Effects of nanobody edits on predicted binding to a TonB C-terminal domain-containing protein

The target is a TonB C-terminal domain-containing protein from an unclassified Phenylobacterium.

Target sequence: MHTFLPQRTRAQQVRGEGTIECDVAAGGRLQNCAITDETPGGYGFGEAAMKLQSGRILDMARSKARPGQRVSMTAMFFPPYPAR

Starting nanobody, numbered sequentially along the chain: EVQLVESGGGLVQAGDSLRLSCTASGRISSSQLVAWFRQAPGKEREFVSVIRWSGDSTDYADSVRGRFSISADSAKNTVYLQMNSLKPEDTAVYYCAVSVGIPKGYSILIDADFHWGQGTQVTVSS

Predicted starting complex, target first:
């Protein structure tokens, strides 16, 4: 959990975001995920977004996404972060 | 299911102030985040400001820092966005959102997990 972000990013307390795109499979499972953006670059927000979101199962009752679609999902990371 | 209602939008002139309200229908835990986003015509929705429900952490987009202030009233289950020194560039539909599924030790907002409000229009004329 506290290892989502690189030590540099946590030490510098940088705010940022990462975006992934995934195919939605049956039951809201995510497949074929790719990192499509990170802001600012070079602080690991893309990889952090991938680790956080790619293993999730979407709540199909709450999401407009449907199986067979490709969705974009953004995770925004706000300090304070755990030091270690 | 949490429902969010934004209010306080309107038509104002450059330099004016407005205060937006976002009232939630359900309980918000102290670790959850409540955020304001905005979307201007033809543009992507962009982050404006965020507060941790406990009130101990806030942040702002650079474009509004120093002009906008976010606060919470836990007794009223409401978050406010005070917008001062408004500019025509601030014209947008403003949305509030509350986070779900926050990993322990991080303050993270995931747009796929947001409970979004319906939005309130803010129009700033020159």
């Amino acid at each position: 959990m506290h290892t989502f972000l690189p030590q540099r990013t946590r030490a510098q307390q940088v705010r940022g975001e990462g975006t992934i795109e995934c195919d939605v499979a049956a039951g809201g499972r995510l497949q074929n995920c790719a990192i499509t953006d990170e802001t600012p670059g070079g602080y690991g927000f893309g990889e952090a977004a991938m680790k956080l979101q790619s293993g999730r199962i979407l709540d199909m009752a709450r999401s407009k996404a449907r199986p067979g679609q490709r969705v974009s999902m953004t995770a925004m990371f706000f300090p304070p972060y755990p030091a270690r | 299911e949490v429902q969010l209602v934004e209010s306080g939008g309107g038509l104002v002139q450059a330099g004016d102030s407005l205060r937006l309200s976002c009232t939630a229908s359900g309980r918000i835990s102290s670790s959850q985040l409540v955020a304001w986003f905005r979307q201007a015509p033809g543009k992507e929705r962009e982050f404006v400001s965020v507060i941790r429900w406990s009130g101990d952490s806030t942040d702002y987009a650079d474009s509004v820092r120093g002009r906008f202030s976010i606060s919470a009233d836990s007794a009223k289950n409401t978050v406010y966005l005070q917008m001062n020194s408004l500019k025509p560039e601030d014209t947008a539909v403003y949305y509030c959102a509350v986070s779900v599924g926050i990993p322990k030790g991080y303050s993270i907002l995931i747009d796929a997990d947001f409970h979004w409000g319906q939005g309130t229009q803010v129009t700033v004329s020159s």

All structures here are modeled, and every effect on binding is a prediction rather than a measurement.

The I110T change is predicted to hurt binding. In the starting design, which serves as the template until a mutant improves on it, Ile110 of the binder's CDR3 loop rests against Gln53 in a target helix. The mutant cannot be placed on the target with confidence. Threonine is smaller and more polar, so it probably supplies too little nonpolar surface here. The edit is dropped.

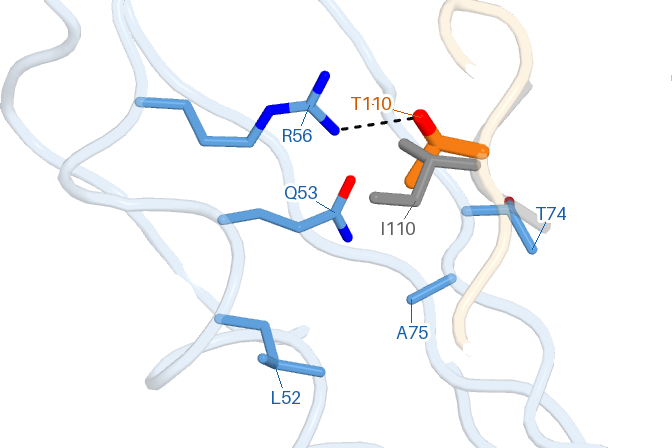
I110T, with the old side chain in gray, the new one in orange, and target residues including Leu52, Gln53 and Ala75 in blue. Each close-up shows one of several predicted models, with close polar atoms joined by dashes; the description keeps to bonds found in a majority of the models.

Made together, D59P, Y106R, L109R and D111G seem to hurt modeled binding. In the template, Asp59 of CDR2 forms a salt bridge with target Arg15. In CDR3, Tyr106 lies against target Phe4, Leu5, Tyr81 and Pro82, Leu109 shares a backbone hydrogen bond with target Met76, and Asp111 grazes the same strand. The mutant has no reliable pose and is set aside. Loss of the charge pair or the aromatic ring could contribute, but the edits cannot be separated.

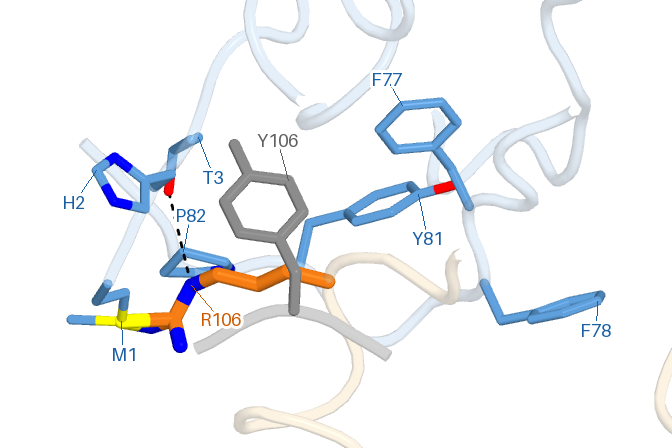
Y106R, shown with target residues including His2, Phe78, Tyr81 and Pro82.

D59L is predicted to be unfavorable for binding. Leucine is close to aspartate in size but cannot form the salt bridge with target Arg15, and no dependable complex emerges. Because the edit stands alone, it suggests that the negative charge at binder position 59 matters. The template keeps Asp59.

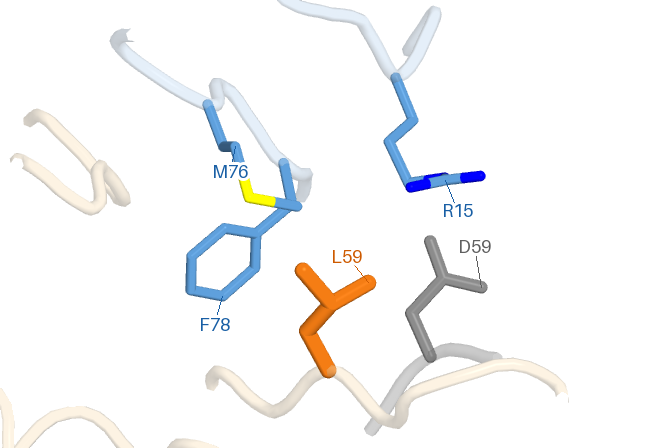
D59L beside target Arg15, Met76 and Phe78.

The I110F change is computed to be neutral for binding. Where isoleucine meets target Gln53, the larger ring also reaches target Ile20, Leu52, Arg56 and Met73 through Ala75. The pose shifts, bringing binder Phe114 onto target Met76 while binder Tyr106 leaves target Phe4, Leu5 and Tyr81. Gains and losses may cancel. Position 110 appears to accept either large hydrophobic residue, and the template retains isoleucine.

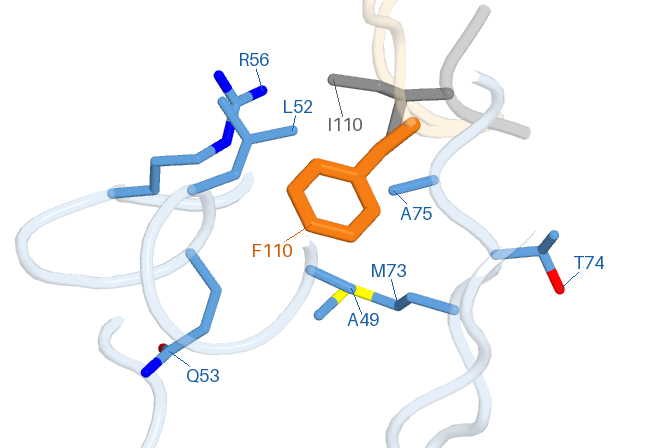
I110F among target residues including Leu52, Gln53, Arg56 and Met73.

The combination of V50E, P103L, L109R and D111E appears to weaken predicted binding. In the template, Val50 of CDR2 touches target Phe78, and Pro103 of CDR3 touches target Phe4 and Leu52. Binder Leu109 and Asp111 run along the target strand. The mutant's placement is uncertain, and it is discarded. Putting charges at the hydrophobic positions 50 and 109 is a plausible cost, although neither edit is tested alone.

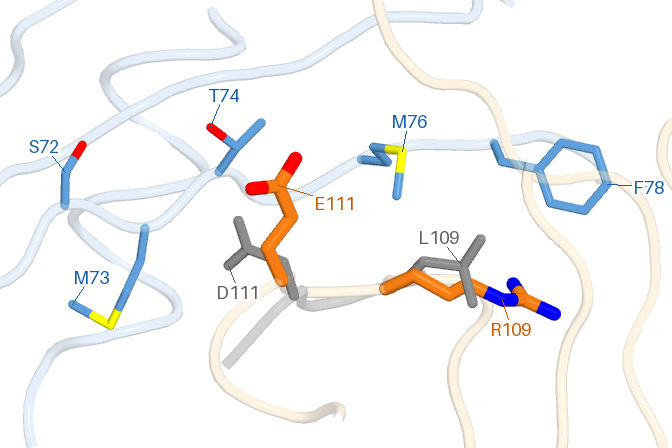
L109R and D111E with target Ser72, Met73, Thr74, Met76 and Phe78.

The set D59P, I108H and L109P is unfavorable for binding in the prediction. The template's Ile108 sits among target Leu52, Ala75 and Phe77, a nonpolar patch that may suit histidine poorly. Proline at binder position 109 has no amide hydrogen and could disrupt backbone pairing with target Met76, while proline at 59 removes the partner of target Arg15. These explanations remain inferences, since the mutant yields no trustworthy pose. The template is unchanged.

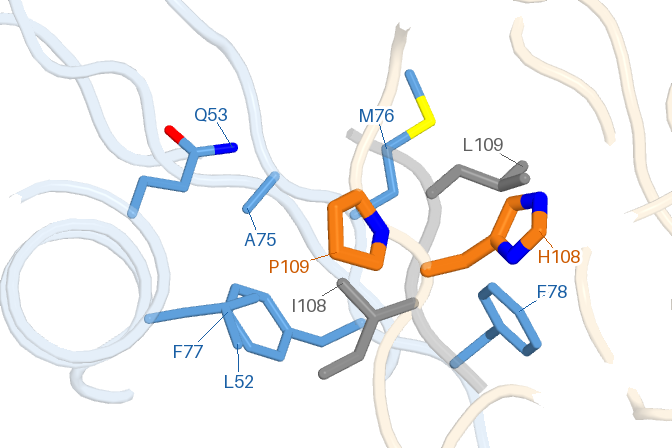
I108H and L109P near target residues including Leu52, Ala75, Met76 and Phe77.

The S57G change is expected to be neutral for binding. Ser57 in CDR2 hydrogen-bonds to the backbone of target Pro79, whereas glycine makes no lasting contact. That bond apparently adds little, perhaps because water can satisfy the same groups. Serine stays in the template.

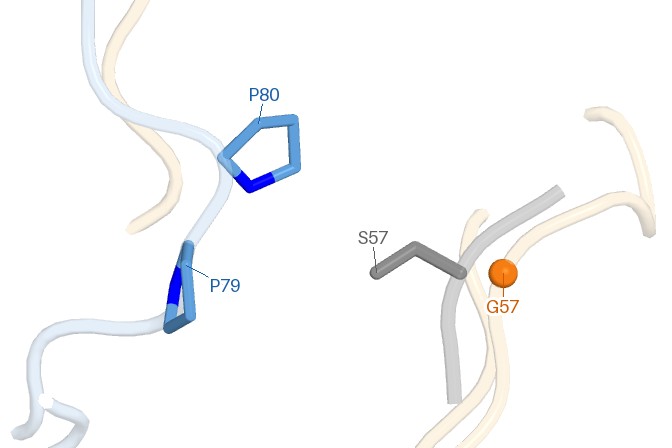
S57G next to target Pro79 and Pro80.

Y106H seems not to matter for modeled binding. The tyrosine bonds to the backbone of target His2 and Phe4 and bridges the two ends of the target chain. In a shifted pose, histidine instead bonds to the backbone of target Phe78 and Pro80 and lies along Pro80 through Pro82. Binder Ile108 gains a backbone bond with target Met76 but leaves target Leu52, and binder Ala112 leaves target Met73. CDR3 seems to find an alternative arrangement of similar value, and the edit is not adopted.

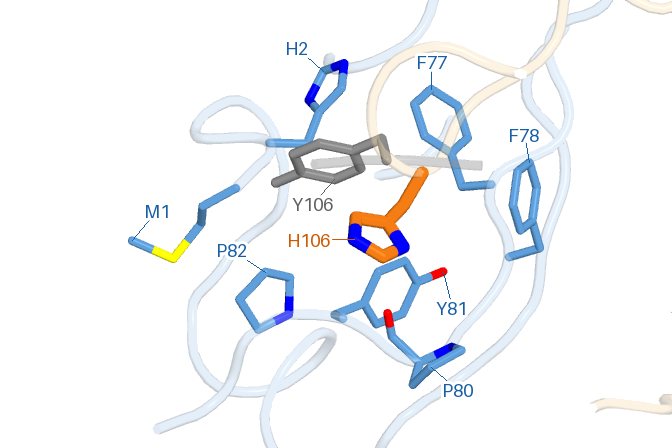
Y106H with target residues including His2, Phe78, Pro80, Tyr81 and Pro82.

Together, G105L, L109N, D111T and D113G are predicted to be unfavorable for binding. In the template's CDR3, Gly105 and Asp111 only brush the target, Leu109 pairs with the backbone of target Met76, and Asp113 forms a salt bridge with target Arg56. The mutant has no well-defined placement and is not kept. The missing charge, the polar residue at 109 or the loss of glycine's flexibility could each be responsible.

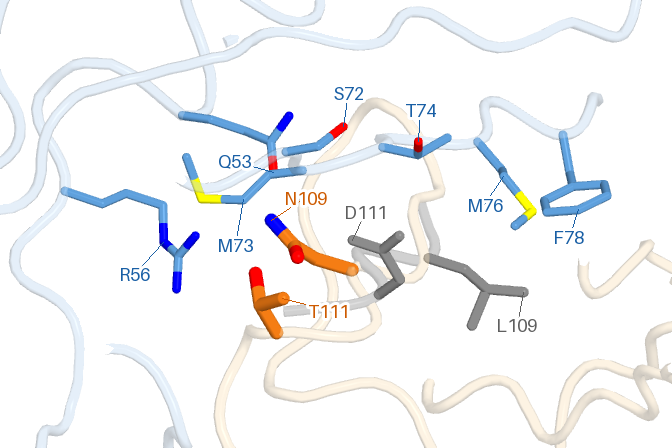
L109N and D111T, with the mutant laid onto the template's pose near target residues including Met73, Thr74 and Met76.

The Y106D change hurts computed binding. It removes the ring that lies against target Phe4, Leu5, Tyr81 and Pro82, and no convincing pose is found. Since histidine is tolerated, tyrosine itself is not required. More likely, a short, negatively charged side chain is a poor match for these largely nonpolar neighbors. The starting design remains the template.

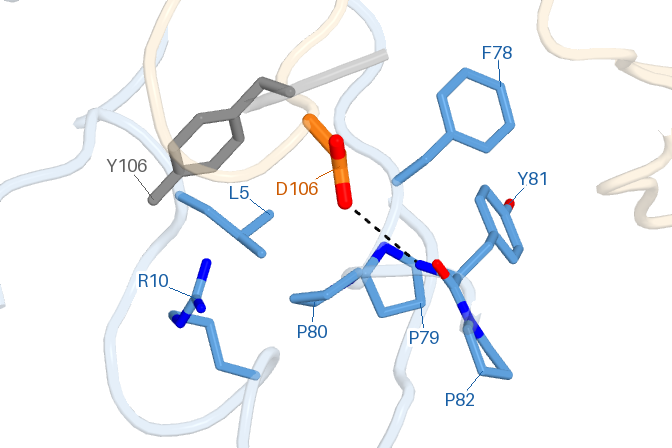
Y106D with target residues including Leu5, Arg10, Tyr81 and Pro82.

A112I appears to help predicted binding by a large margin. Ala112 in CDR3 touches target Met73, while isoleucine reaches target Leu58 and makes a backbone hydrogen bond to target Arg62. The pose shifts as well. Binder Lys104 and Ser107 meet target Leu52 as binder Ile108 leaves it, and binder Tyr106 trades target Phe4 and Leu5 for Pro80. The larger hydrophobic side chain probably fills space that alanine leaves open, although the rearrangement may share in the gain. This mutant becomes the template.

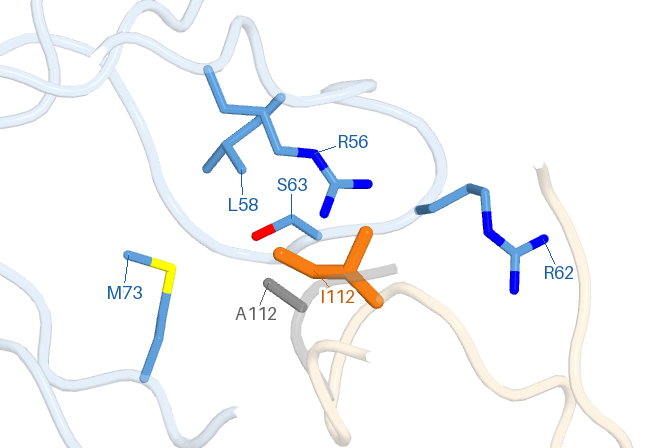
A112I among target Arg56, Leu58, Arg62, Ser63 and Met73.

As a group, V100R, K104R and S107N are favorable for modeled binding. All lie in CDR3. Ser107 contacts target Leu52, Gln53 and Phe77, whereas Asn107, in a new pose, lies against target Phe78 and pairs with its backbone. Position 104 gives up target Leu52 for a faint contact with Pro80, and position 100 loses its light touch on target Arg62. Elsewhere, binder Glu1 gains a salt bridge with that arginine, and framework Phe37 and Phe47 meet target Met76 and Phe78, respectively, while binder Ile108 loses a backbone bond to target Met76. Asn107 is the most visibly engaged new residue, but this mutant does not isolate its effect. All three edits enter the template.

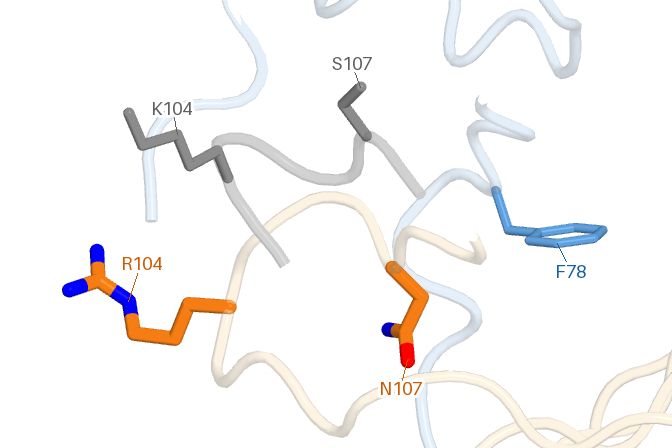
S107N and K104R near target Phe78, with the earlier binder laid onto the mutant's pose.

The I108V change is predicted to be neutral for binding. The shorter side chain keeps its contact with target Phe77 but loses target Leu52, as does binder Ile110. Meanwhile, binder Ile102 settles against target Phe4 and Phe77, and binder Arg104 reaches target Met1. Neighboring residues may thus compensate for a slightly smaller hydrophobic group. The template keeps isoleucine.

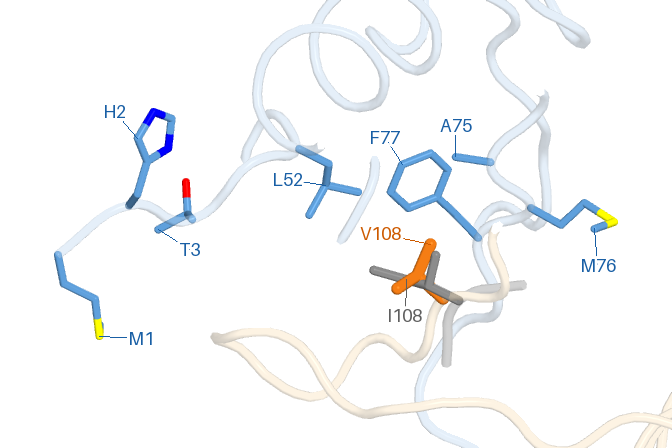
I108V with target residues including Leu52, Ala75, Met76 and Phe77.

In combination, L33A, Y106I, I108V and F114M seem to help computed binding. The pose shifts, and binder position 106 moves from target Leu5, Thr9, Arg10, Pro79 and Pro80 to the nonpolar Met1 and Phe4. Binder Val108 nestles among target Leu52, Ala75 and Phe77. In CDR1, Leu33 lies against target Phe78 and Tyr81, while alanine only skims Phe78. Neither residue at binder position 114 has a stable contact. Binder Ser57, Asp59 and Asn107 gain contacts along target Phe78 through Pro80, while framework Phe37 and Phe47 release target Met76 and Phe78. A closer fit to this target loop may explain the gain, but no single edit can be credited. All four are carried forward.

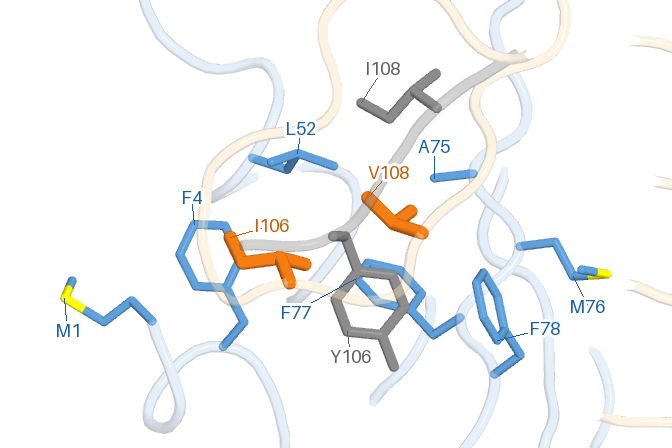
Y106I and I108V near target residues including Met1, Phe4, Leu52 and Phe77, with the earlier binder laid onto the mutant's pose.

N107R is predicted to be strongly unfavorable for binding. Arginine preserves the main-chain pairing with target Phe78 and lies against Phe78 and Pro80, but it loses asparagine's additional hydrogen bonds to their backbone. Binder Ser57, Asp59 and Ile106 also lose touch with target Pro80, Pro79 and Phe4, respectively. The short amide probably fits this loop in a way that a long, charged side chain cannot. Asn107 is retained.

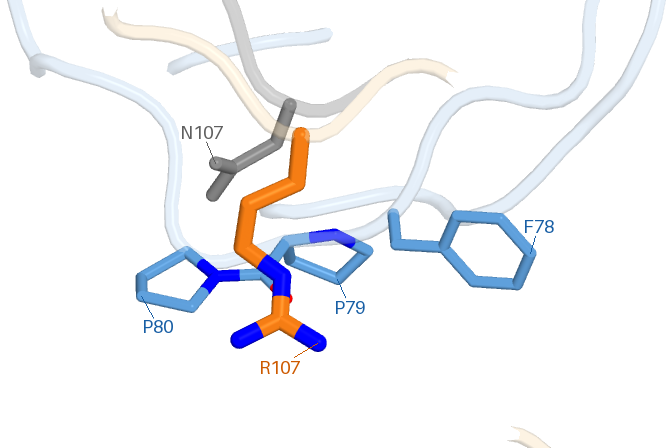
N107R beside target Phe78, Pro79 and Pro80.

The S57V change is expected to hurt binding. In the current template, Ser57 touches target Pro80, and valine touches both Pro80 and Phe78. The contacts do not explain the decline. Given that glycine is tolerated in the starting design, this position may prefer a small residue to a branched one. The edit is dropped.

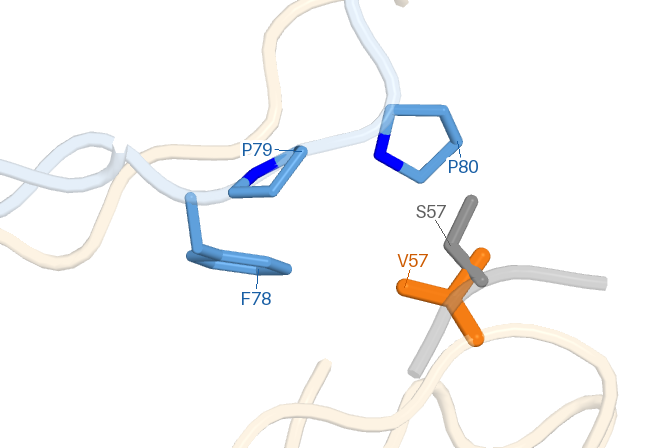
S57V beside target Phe78, Pro79 and Pro80.

R52G appears to hurt modeled binding severely. Binder Arg52 in CDR2 rests against target Phe78, and glycine offers no persistent contact in its place. Binder Leu109 also loses that ring, and new contacts of binder Ala33 with target Phe78 and binder Asp59 with target Arg15 do not make up the difference. Arginine's long chain and flat, charged tip suit an aromatic partner, so it probably helps enclose the ring. The template keeps Arg52.

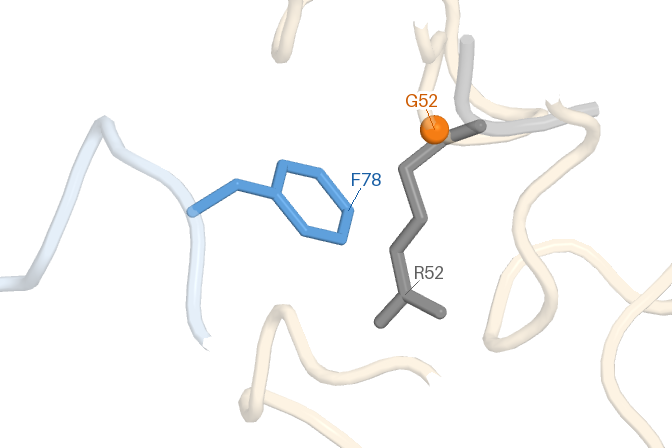
R52G with target Phe78.

The best design overall carries L33A, V100R, K104R, Y106I, S107N, I108V, A112I and F114M. It is predicted to bind far better than the starting nanobody, and its interface is modeled with confidence.

Final sequence: EVQLVESGGGLVQAGDSLRLSCTASGRISSSQAVAWFRQAPGKEREFVSVIRWSGDSTDYADSVRGRFSISADSAKNTVYLQMNSLKPEDTAVYYCAVSRGIPRGINVLIDIDMHWGQGTQVTVSS

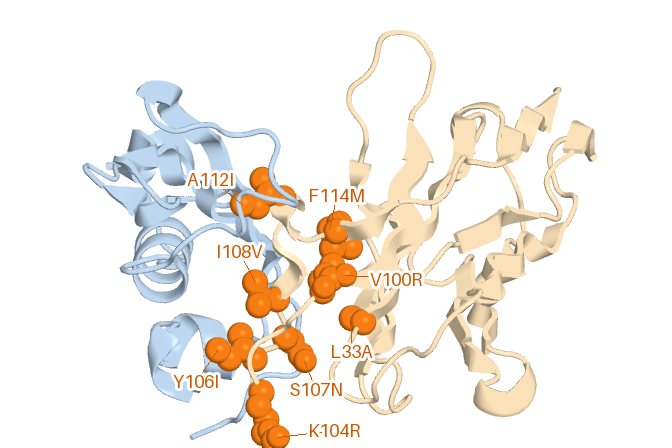
The whole final complex, with the target in pale blue, the binder in pale orange and the side chains that differ from the start as orange spheres.

Against this target, the predictions favor a CDR3 that runs along the target strand and its adjoining loop, with binder Asn107, Leu109 and Asp111 pairing with the backbone of target Phe78, Met76 and Thr74. Hydrophobic side chains between them, valine or isoleucine at 108 and isoleucine or phenylalanine at 110, cover the patch around target Leu52 and Ala75. Isoleucine at binder position 112, which touches target Met73 in the final complex, gives the clearest predicted gain from a single edit. Around target Phe78, the models favor a binder with a short amide at 107, arginine at 52 and nonpolar support from Val50 and Leu109. Acidic binder residues complement the target's arginines: Asp59 with Arg15, Asp113 with Arg56 and Glu1 with Arg62, although only the first is tested alone.

The predictions argue against a small polar residue at binder position 110, aspartate at 106, arginine at 107, valine at 57, and removal of either the Asp59 charge or the Arg52 side chain. Charged, polar or proline replacements for binder Leu109 also warrant caution, though that evidence comes only from mutants with several edits.